The surface this antibody Fv covers is made mostly of β-strands, with exposed isoleucines and tyrosines lying among charged side chains, and a loop that carries a tryptophan. It belongs to an Sm domain-containing protein from Sulfolobaceae.

Target sequence: MSDAKIVLENLLDKSILIIVRWDIRIKGTLKGFDNHLNVLLTDAEEIIDETKSRKLGTIVIRGDSITYIYAVE

Starting binder: VH: EVQLVESGGDLVKPGGSLKLSCAASRFSTKFFYMSWVRQTPDKRLEWVATIDLDGSEKYYPDSVKGRFTISRDNAKNTLYLQMSSLRSEDTAMYYCARKFAGAMSYWGQGTSVTVSS VL: DVVMTQTPLSLPVSLGDQASISCRSSQSLVLFHGTYGLHWYLQKPGQSPKVLMYKAPYRASGVSDRFSGSGSGTDFTLKISRVEAEDLGVYFCSQNLEMKHTFGAGTKLELK

Predicted complex (target, then binder):
């Protein structure tokens, strides 16, 4: 079992921050993932700058676009 | 306030080498893509390098690829640009920049590099 | 490479005028869901560039609401509703597709 899947299982239902390529930052609640590390986020928001965000709702982010995943404290 | 301070700019002869440094303060570099951008004497801006958070991926335009190497030391909160095989067209003010959300969100004051015989 | 074309290169104004600066890209800058890889910077005389607008319409912190950004795809516009002395300088657009950046040639906003 890959360590990445174990980490993601521990993050289910938690708020996370994802950095995708292009340095785009998306936060949301992790609701699921698959074997390709595609992730399902609810209540997702794109972070526009250090003070603003915009709502995206429920989205899937392709695993091949993800560079970093962080838990939000 | 975020602060970036570049150093190491100098006058060098064509074919020479130079290493630039950028000391960051009031933020931790390990959470950000970092870049070098240069401004040539005609005032045009040219991106020259970007490095990801841990240094595993580095990006360059064709104009400097193979000659410039970006690196970072997150423990020292410092970014570097190693330049070699310098040409007269590399003459510029070199800025260190922190990226956020795809943009160069903060820029240093720059360090001047002149490549001349 | 993505080519960024700014017009005009020089924009003489009187204080209080409206100003409009165009930036056109050789490729679509759509990243996803109404998000554009297009940013604006202002370089005031004797200073480093500073981010002015993120992702086309979003003003950076501290930027006056006299500035507005618009556009989509390949055509983008920066407008200043009423030019003040502190707005003078060179405006650059840039793109960041695939972690590569290119800048427009700049538009110098200057007094007539």
């Amino acid at each position: 079992m890959s360590d990445a899947k174990i980490v993601l299982e521990n993050l289910l239902d938690k708020s996370i921050l994802i950095i995708v390529r292009w340095d785009i930052r998306i936060k949301g609640t992790l609701k699921g993932f698959d074997n390709h590390l595609n992730v399902l986020l609810t209540d997702a928001e794109e972070i526009i700058d250090e003070t603003k965000s915009r709502k995206l709702g429920t989205i899937v982010i392709r695993g091949d676009s993800i560079t970093y995943i962080y838990a939000v404290e | 306030e975020v602060q970036l301070v570049e150093s190491g700019g100098d006058l060098v002869k064509p074919g020479g080498s130079l290493k630039l440094s950028c000391a960051a303060s009031r933020f931790s570099t390990k959470f950000f893509y970092m870049s070098w951008v240069r401004q040539t004497p005609d005032k045009r801006l040219e991106w020259v390098a970007t490095i990801d958070l841990d240094g595993s991926e580095k990006y360059y335009p064709d104009s400097v690829k193979g000659r410039f190497t970006i690196s970072r030391d997150n423990a020292k909160n410092t970014l570097y640009l190693q330049m070699s095989s310098l040409r007269s067209e590399d003459t510029a003010m070199y800025y260190c920049a922190r990226k956020f959300a795809g943009a160069m969100s903060y820029w240093g004051q720059g360090t001047s590099v002149t490549v001349s015989s | 490479d993505v080519v960024m074309t700014q017009t005009p290169l020089s924009l003489p104004v009187s204080l209080g005028d409206q100003a409009s600066i165009s930036c056109r890209s050789s490729q679509s800058l759509v990243l996803f869901h109404g998000t554009y890889g297009l940013h604006w910077y202002l370089q005031k005389p004797g200073q480093s560039p500073k981010v002015l607008m993120y992702k086309a319409p979003y003003r950076a912190s501290g930027v006056s609401d006299r500035f507005s950004g618009s556009g989509s795809g390949t055509d983008f516009t920066l407008k200043i509703s009423r030019v003040e002395a502190e707005d003078l300088g060179v405006y650059f657009c840039s793109q960041n597709l695939e972690m590569k950046h290119t800048f427009g040639a700049g538009t110098k906003l200057e007094l007539k």

Nothing here is measured: the structures are computed, and each effect on binding is a judgment of a predicted interface. Binder residues carry H: or L: for the heavy or light chain and are numbered sequentially along each, while target residues have no prefix. Each step alters the template, the best design so far.

At the start, the heavy chain meets Asp23, Arg25, Tyr68 and the stretch from Ile47 to Glu50. The light chain reaches Arg21, Trp22, Ile24, Glu46 and Arg54, among others.

## Step 1: CDR-H2 and CDR-H3

If H:D54Q/H:A101K is engineered into this binder, the target is predicted to find it a far looser partner. In the template, H:Asp54 hydrogen-bonds to Tyr68, and the backbone of H:Ala101 bonds to Asp23. The variant has no reliable pose, so its contacts cannot be read. A lysine near Asp23 sounds attractive, but a loop lying this close to the target may have no room for it.

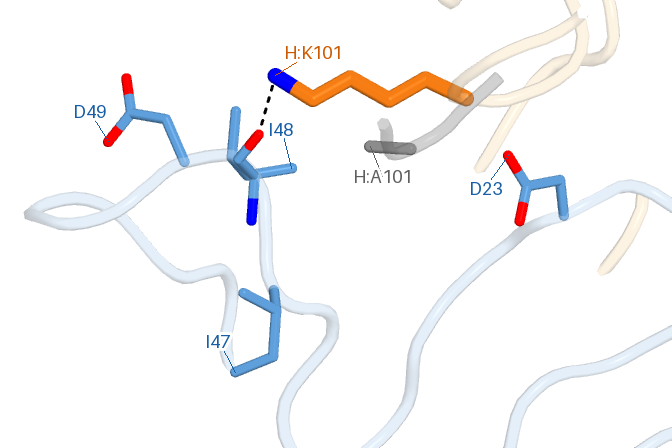
H:A101K near Asp23 and Ile47 to Asp49, with the old side chain in gray, the new one in orange and target residues in blue. Dashes in these pictures mark polar contacts in a single prediction; only those that persist from model to model count as bonds in the text.

## Step 2: Within CDR-H3

When it comes to H:A101M/H:Y106H, predicted binding gets much worse. H:Tyr106 only grazes Glu50 in the template, and the variant again cannot be placed with confidence. Both long side chains tried at H:101 accompany a large loss, which suggests crowding, although neither is tested alone.

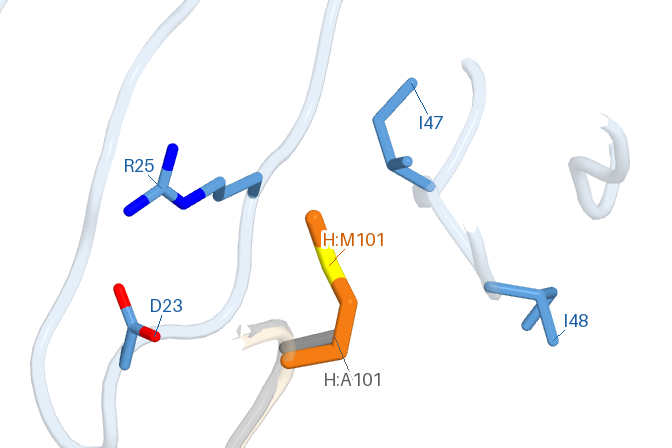
H:A101M with Asp23, Arg25, Ile47 and Ile48.

## Step 3: CDR-L1 and CDR-L3

L:F32R/L:M99G is expected to weaken binding. The template rests L:Phe32 against Ile24 and Glu46, and L:Met99 against Trp22. Giving up both hydrophobic side chains may leave too little to anchor the light chain in this template, but the pose is too uncertain to tell.

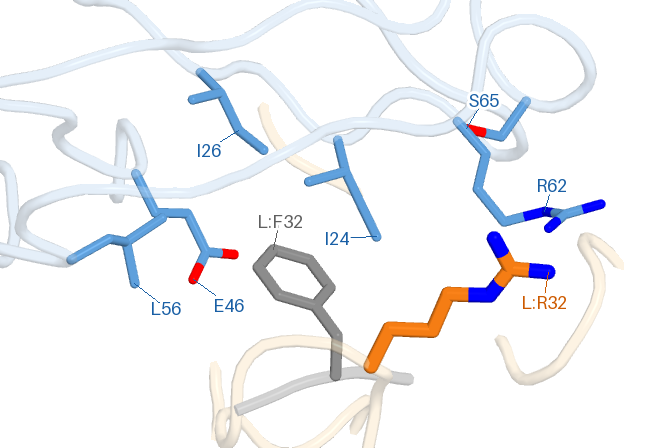
L:F32R with Ile24, Ile26, Glu46 and Ser65.

## Step 4: CDR-H2, CDR-H3 and CDR-L3

With H:L53R/H:G102K/L:L97F built in, the target should find this a much looser partner, according to the prediction. H:Leu53 normally lies against Tyr68, H:Gly102 bonds to Asp23 through its backbone, and L:Leu97 has no lasting contact. No dependable pose emerges. Replacing a glycine so near the target could disturb the loop, though any of these changes might be responsible.

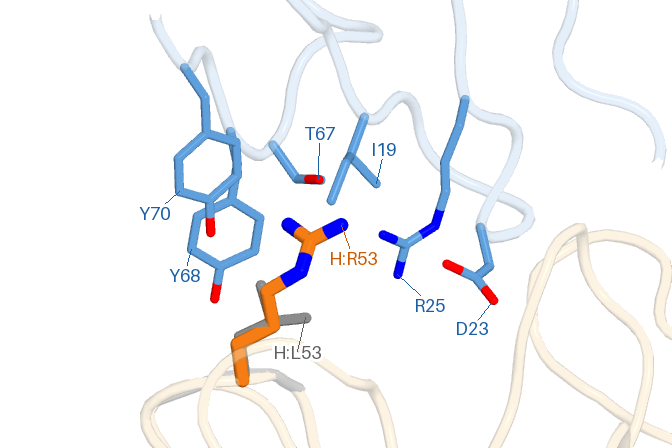
H:L53R near Ile19, Tyr68 and Tyr70, with the variant laid onto the earlier design's pose.

## Step 5: Neighbours in CDR-H3

Now, when it comes to H:F100L/H:A101S, modelled binding gets better. H:Leu100 keeps the phenylalanine's packing on Arg25 and Asp49 but lets go of Ile47 and Glu50. H:Ser101 still bonds to Asp23 through its backbone, and its hydroxyl adds hydrogen bonds to the backbone of Ile47 and Ile48.

Serine plausibly suits this spot because it can satisfy exposed backbone groups while taking little space, though the pair shares the credit. Elsewhere, H:Phe31 reaches Tyr70 and H:Asp54 loses its bond to Tyr68. This design becomes the template.

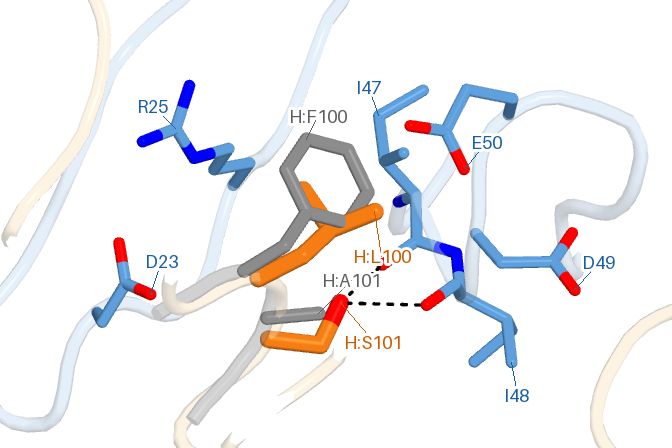
H:F100L/H:A101S with Asp23, Arg25 and Ile47 to Glu50.

## Step 6: CDR-H3 and CDR-L1

H:L100F/L:F32Q is expected to weaken binding greatly. The restored H:Phe100 adds contact with Ile47 and Ile48, while L:Gln32 keeps Trp22 but loses Ile24. H:Ser101 gives up its backbone-to-backbone bond with Asp23, and L:Thr35 and L:Tyr58 release Arg54. These losses may outweigh the ring's extra packing, and the template stays.

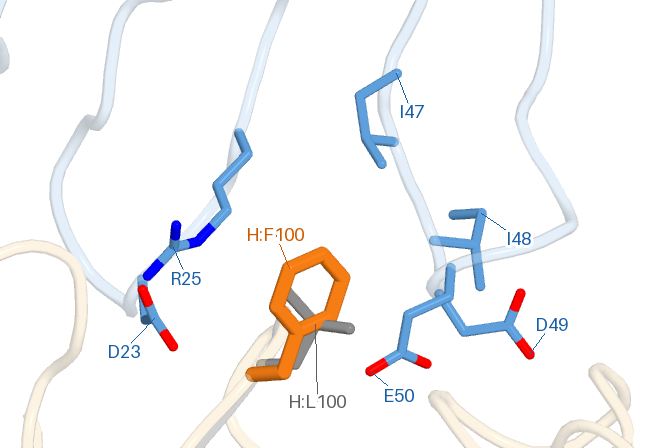
H:L100F with Arg25 and Ile47 to Asp49.

## Step 7: CDR-H1, CDR-H2 and CDR-L1

If H:F32W/H:L53I/L:L31F goes into the binder, the target is predicted to find it a looser partner. H:Trp32 lies on Arg25 as the phenylalanine did, and L:Phe31 adds Ile24 to its Trp22 contact. H:Ile53 trades Tyr70 for Ile19 and loses the backbone bond to Tyr68. H:Asp52 also loses Tyr68, and H:Ser101 drops a bond to Asp23. The added hydrophobic contact seems not to repay the lost hydrogen bonds.

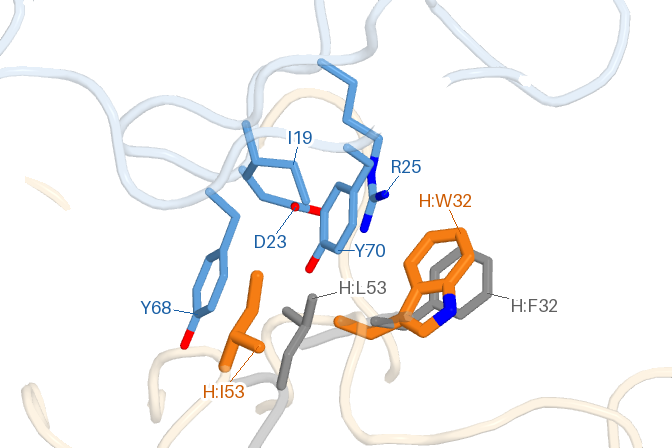
H:L53I and H:F32W with Ile19, Arg25, Tyr68 and Tyr70.

## Step 8: CDR-H1 and CDR-L1

As for H:Y33F/L:T35S, computed binding gets worse. H:Phe33 keeps the tyrosine's packing on Asp23 and gains Ile19. L:Ser35 loses the threonine's hydrogen bond to Arg54 and only brushes the target. H:Asp54 regains Tyr68, but other contacts with Asp23, Arg54 and Tyr70 disappear, so the mixed picture singles out neither change.

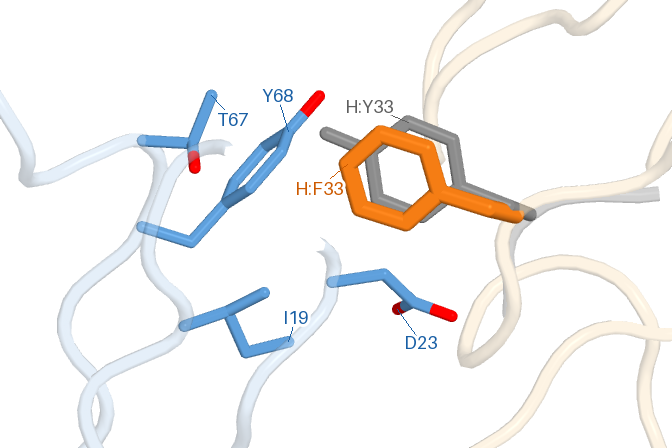
H:Y33F with Ile19, Asp23 and Tyr68.

## Step 9: CDR-H1, CDR-H3 and CDR-L2

H:F31L/H:Y106K/L:K55R is expected to leave binding about as it is. H:Leu31 loses Tyr70 but retains the bond to Arg25, which needs only its backbone. H:Lys106 remains marginal to Glu50. L:Arg55 preserves the lysine's salt bridge with Glu46 and adds packing on Ile24, suggesting that either positive side chain can serve. The template is kept.

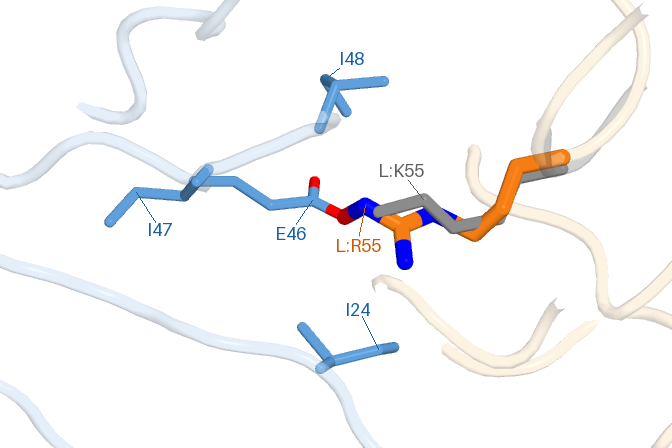
L:K55R with Ile24 and Glu46.

## Step 10: CDR-H3 and CDR-L1

If H:K99V/L:H33F is introduced, the prediction is that the target finds a tighter partner. H:Val99, like the lysine before it, hardly meets the target. L:His33 has no persistent contact in the template, whereas L:Phe33 settles against Ile24, Ile26, Leu56 and Ile59 and bonds to Arg54 through its backbone.

A nonpolar ring suits this aliphatic patch better than a polar imidazole, making it the likelier source of the gain, although the valine could help by shaping its loop. Both changes enter the template.

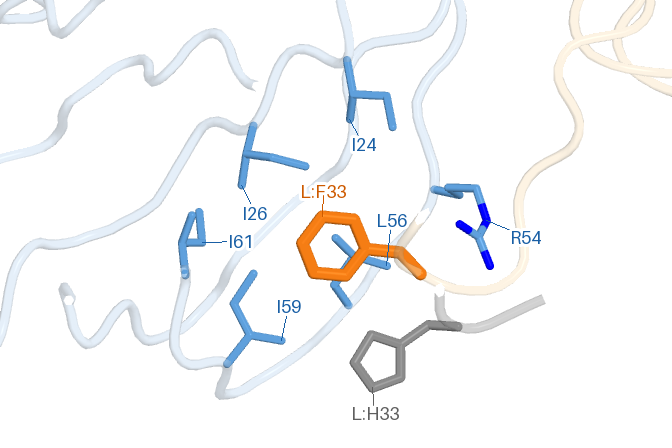
L:H33F with Ile24, Ile26, Arg54, Leu56 and Ile59.

## Step 11: CDR-L1 and CDR-L3

When it comes to L:F32R/L:T35S/L:M99G, predicted binding improves. L:Arg32 keeps Ser65 and moves from Arg21 and Trp22 onto Ile24. L:Ser35 hydrogen-bonds to Glu46 and lies against Arg54, both of which the threonine only grazed. L:Gly99 all but releases Trp22, and the heavy chain takes over: H:Tyr59 bonds to Trp22 and H:Glu57 forms a salt bridge with Arg21. This becomes the template.

All of these changes appeared in predicted losses, in steps 3 and 8. Perhaps, with L:Phe33 anchoring the loop, its neighbours can now afford to rearrange. A change has to be judged with its surroundings.

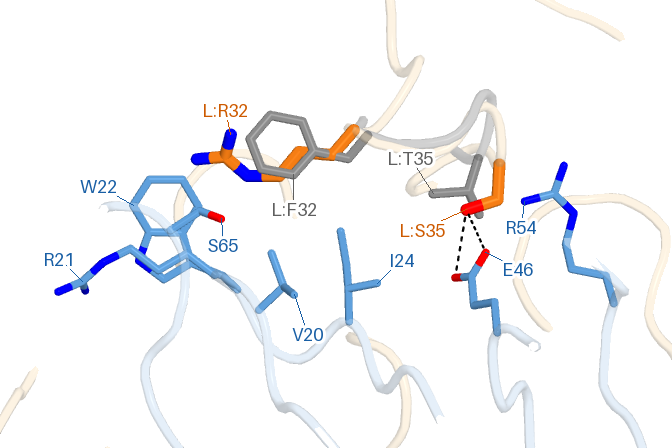
L:F32R and L:T35S with Arg21, Trp22, Ile24, Glu46, Arg54 and Ser65.

## Step 12: CDR-H1, CDR-H2 and CDR-L1

H:Y33F/H:D52N/L:S35T is expected to weaken binding. H:Phe33 still rests on Asp23, and L:Thr35 keeps the serine's contacts with Glu46 and Arg54. The visible loss is the hydrogen bond from H:Asp52 to Tyr68, which asparagine does not maintain. H:Y33F also featured in step 8, however, so the missing tyrosine hydroxyl may matter in a way the contacts do not show.

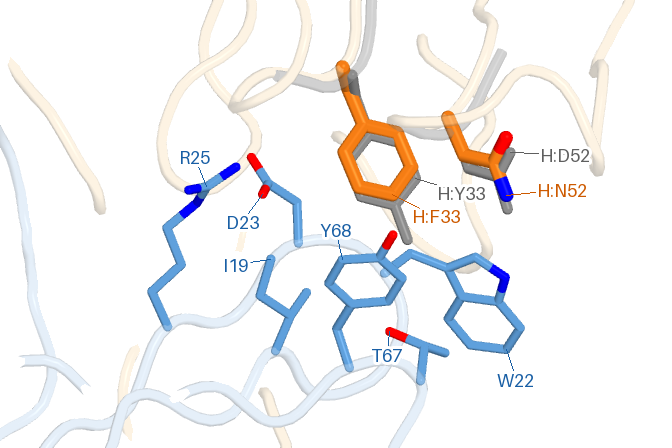
H:Y33F and H:D52N with Asp23, Arg25 and Tyr68.

## Step 13: CDR-H2 and CDR-L1

Engineering in H:D54L/L:S35W is predicted to give the target a far looser partner. H:Leu54 stays against Tyr68 but can bond to it only through the backbone. L:Trp35 retains the serine's contacts and adds packing on Ile24 and Glu46. Its neighbours lose ground: L:Leu31 leaves Ile24, L:Arg32 leaves Ser65 and L:Phe33 leaves Val20. The bulky indole may be prying the loop from its seat, though losing the aspartate could also contribute.

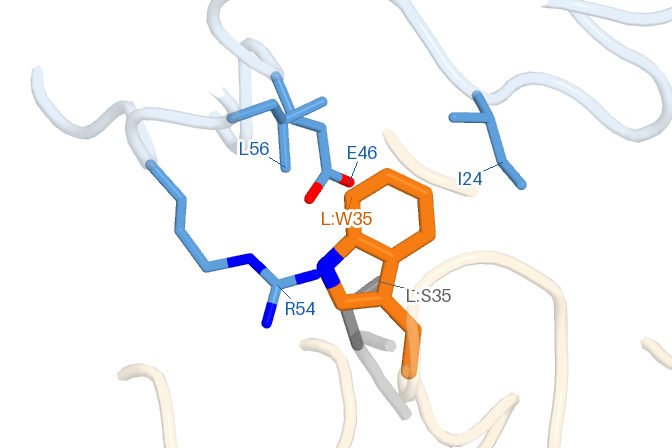
L:S35W with Ile24, Glu46, Arg54 and Leu56.

## Step 14: Neighbours in CDR-H2

Now, with H:D52M/H:L53V, computed binding stays roughly where it was. H:Met52 exchanges the hydrogen bond to Tyr68 for packing on Thr67. The shorter H:Val53 keeps Tyr68 but no longer reaches Ile19 or Tyr70. The bond from H:Asp52 therefore looks dispensable, at least when packing replaces it, and cannot confidently be blamed for step 12. The template stays.

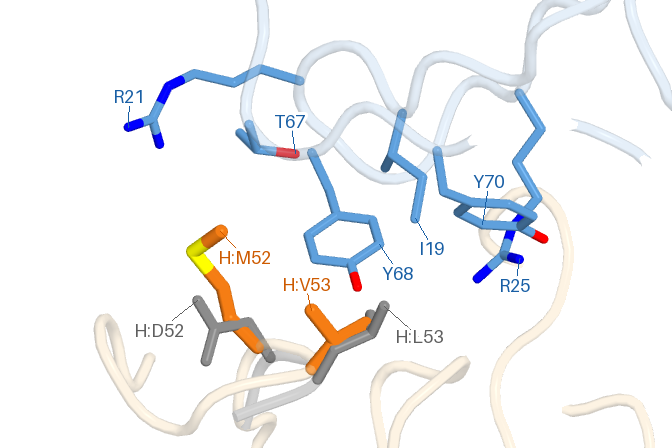
H:L53V and H:D52M with Ile19, Thr67, Tyr68 and Tyr70.

## Step 15: CDR-H3 and CDR-L2

H:L100F/H:Y106I/L:S61R is expected to leave binding essentially unchanged. H:Phe100 again adds Ile47 and Ile48, and H:Ile106 loses the tyrosine's faint touch on Glu50. Where L:Ser61 merely skimmed Asp49, L:Arg61 forms a salt bridge with Glu50, but H:Arg98 loses its own, so Glu50 simply swaps partners. Phenylalanine at H:100 is tolerated here, which hints that the loss in step 6 owes more to L:Gln32 or to that combination.

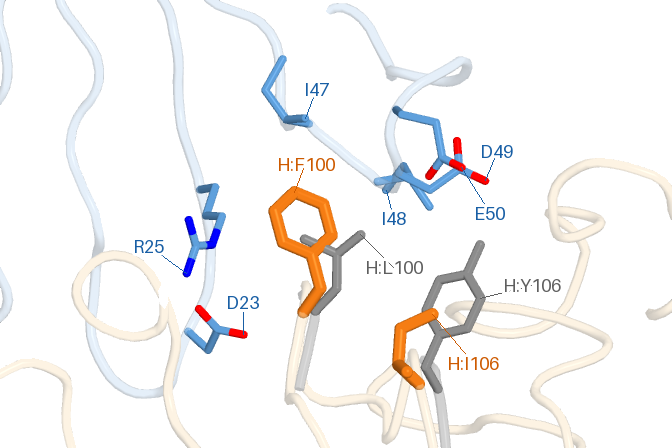
H:L100F and H:Y106I with Arg25 and Ile47 to Glu50.

## What the target wants

The best design is the one from step 11, carrying H:K99V/H:F100L/H:A101S and L:F32R/L:H33F/L:T35S/L:M99G. Its modelled interface is confident, and it is predicted to bind far better than the starting binder.

Final binder: VH: EVQLVESGGDLVKPGGSLKLSCAASRFSTKFFYMSWVRQTPDKRLEWVATIDLDGSEKYYPDSVKGRFTISRDNAKNTLYLQMSSLRSEDTAMYYCARVLSGAMSYWGQGTSVTVSS VL: DVVMTQTPLSLPVSLGDQASISCRSSQSLVLRFGSYGLHWYLQKPGQSPKVLMYKAPYRASGVSDRFSGSGSGTDFTLKISRVEAEDLGVYFCSQNLEGKHTFGAGTKLELK

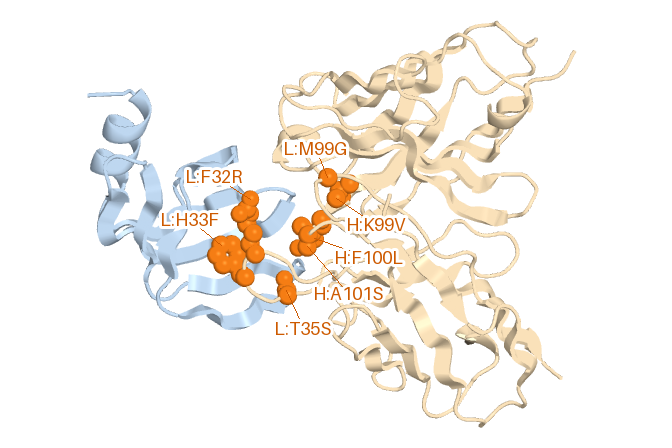
The whole final complex, with the target in pale blue, the binder in pale orange and side chains that differ from the start as orange spheres.

The predictions favor a nonpolar ring at L:33, seated among Val20, Ile24, Ile26, Leu56, Ile59 and Ile61. They also favor a compact CDR-H3, with serine at H:101 bonding to the backbone of Ile47 and Ile48, glycine at H:102 against Asp23, and leucine or phenylalanine at H:100 on Arg25 and Asp49.

Around these anchors, the favored design offers Glu46 a small hydroxyl side chain at L:35 and a positive charge at L:55, and pairs H:Arg98 with Glu50. It covers Tyr68 with a hydrophobic H:53 and H:Asp54, while H:Glu57 and H:Tyr59 hold Arg21 and Trp22. Arginine at L:32 and glycine at L:99 are favored only in this final setting.

Although no change was tested alone, the predictions argue against long side chains at H:101 and H:102, bulk at L:35, and removing the hydroxyl of H:Tyr33. They give little reason to add packing that dislodges neighbouring contacts, or a salt bridge that only replaces another.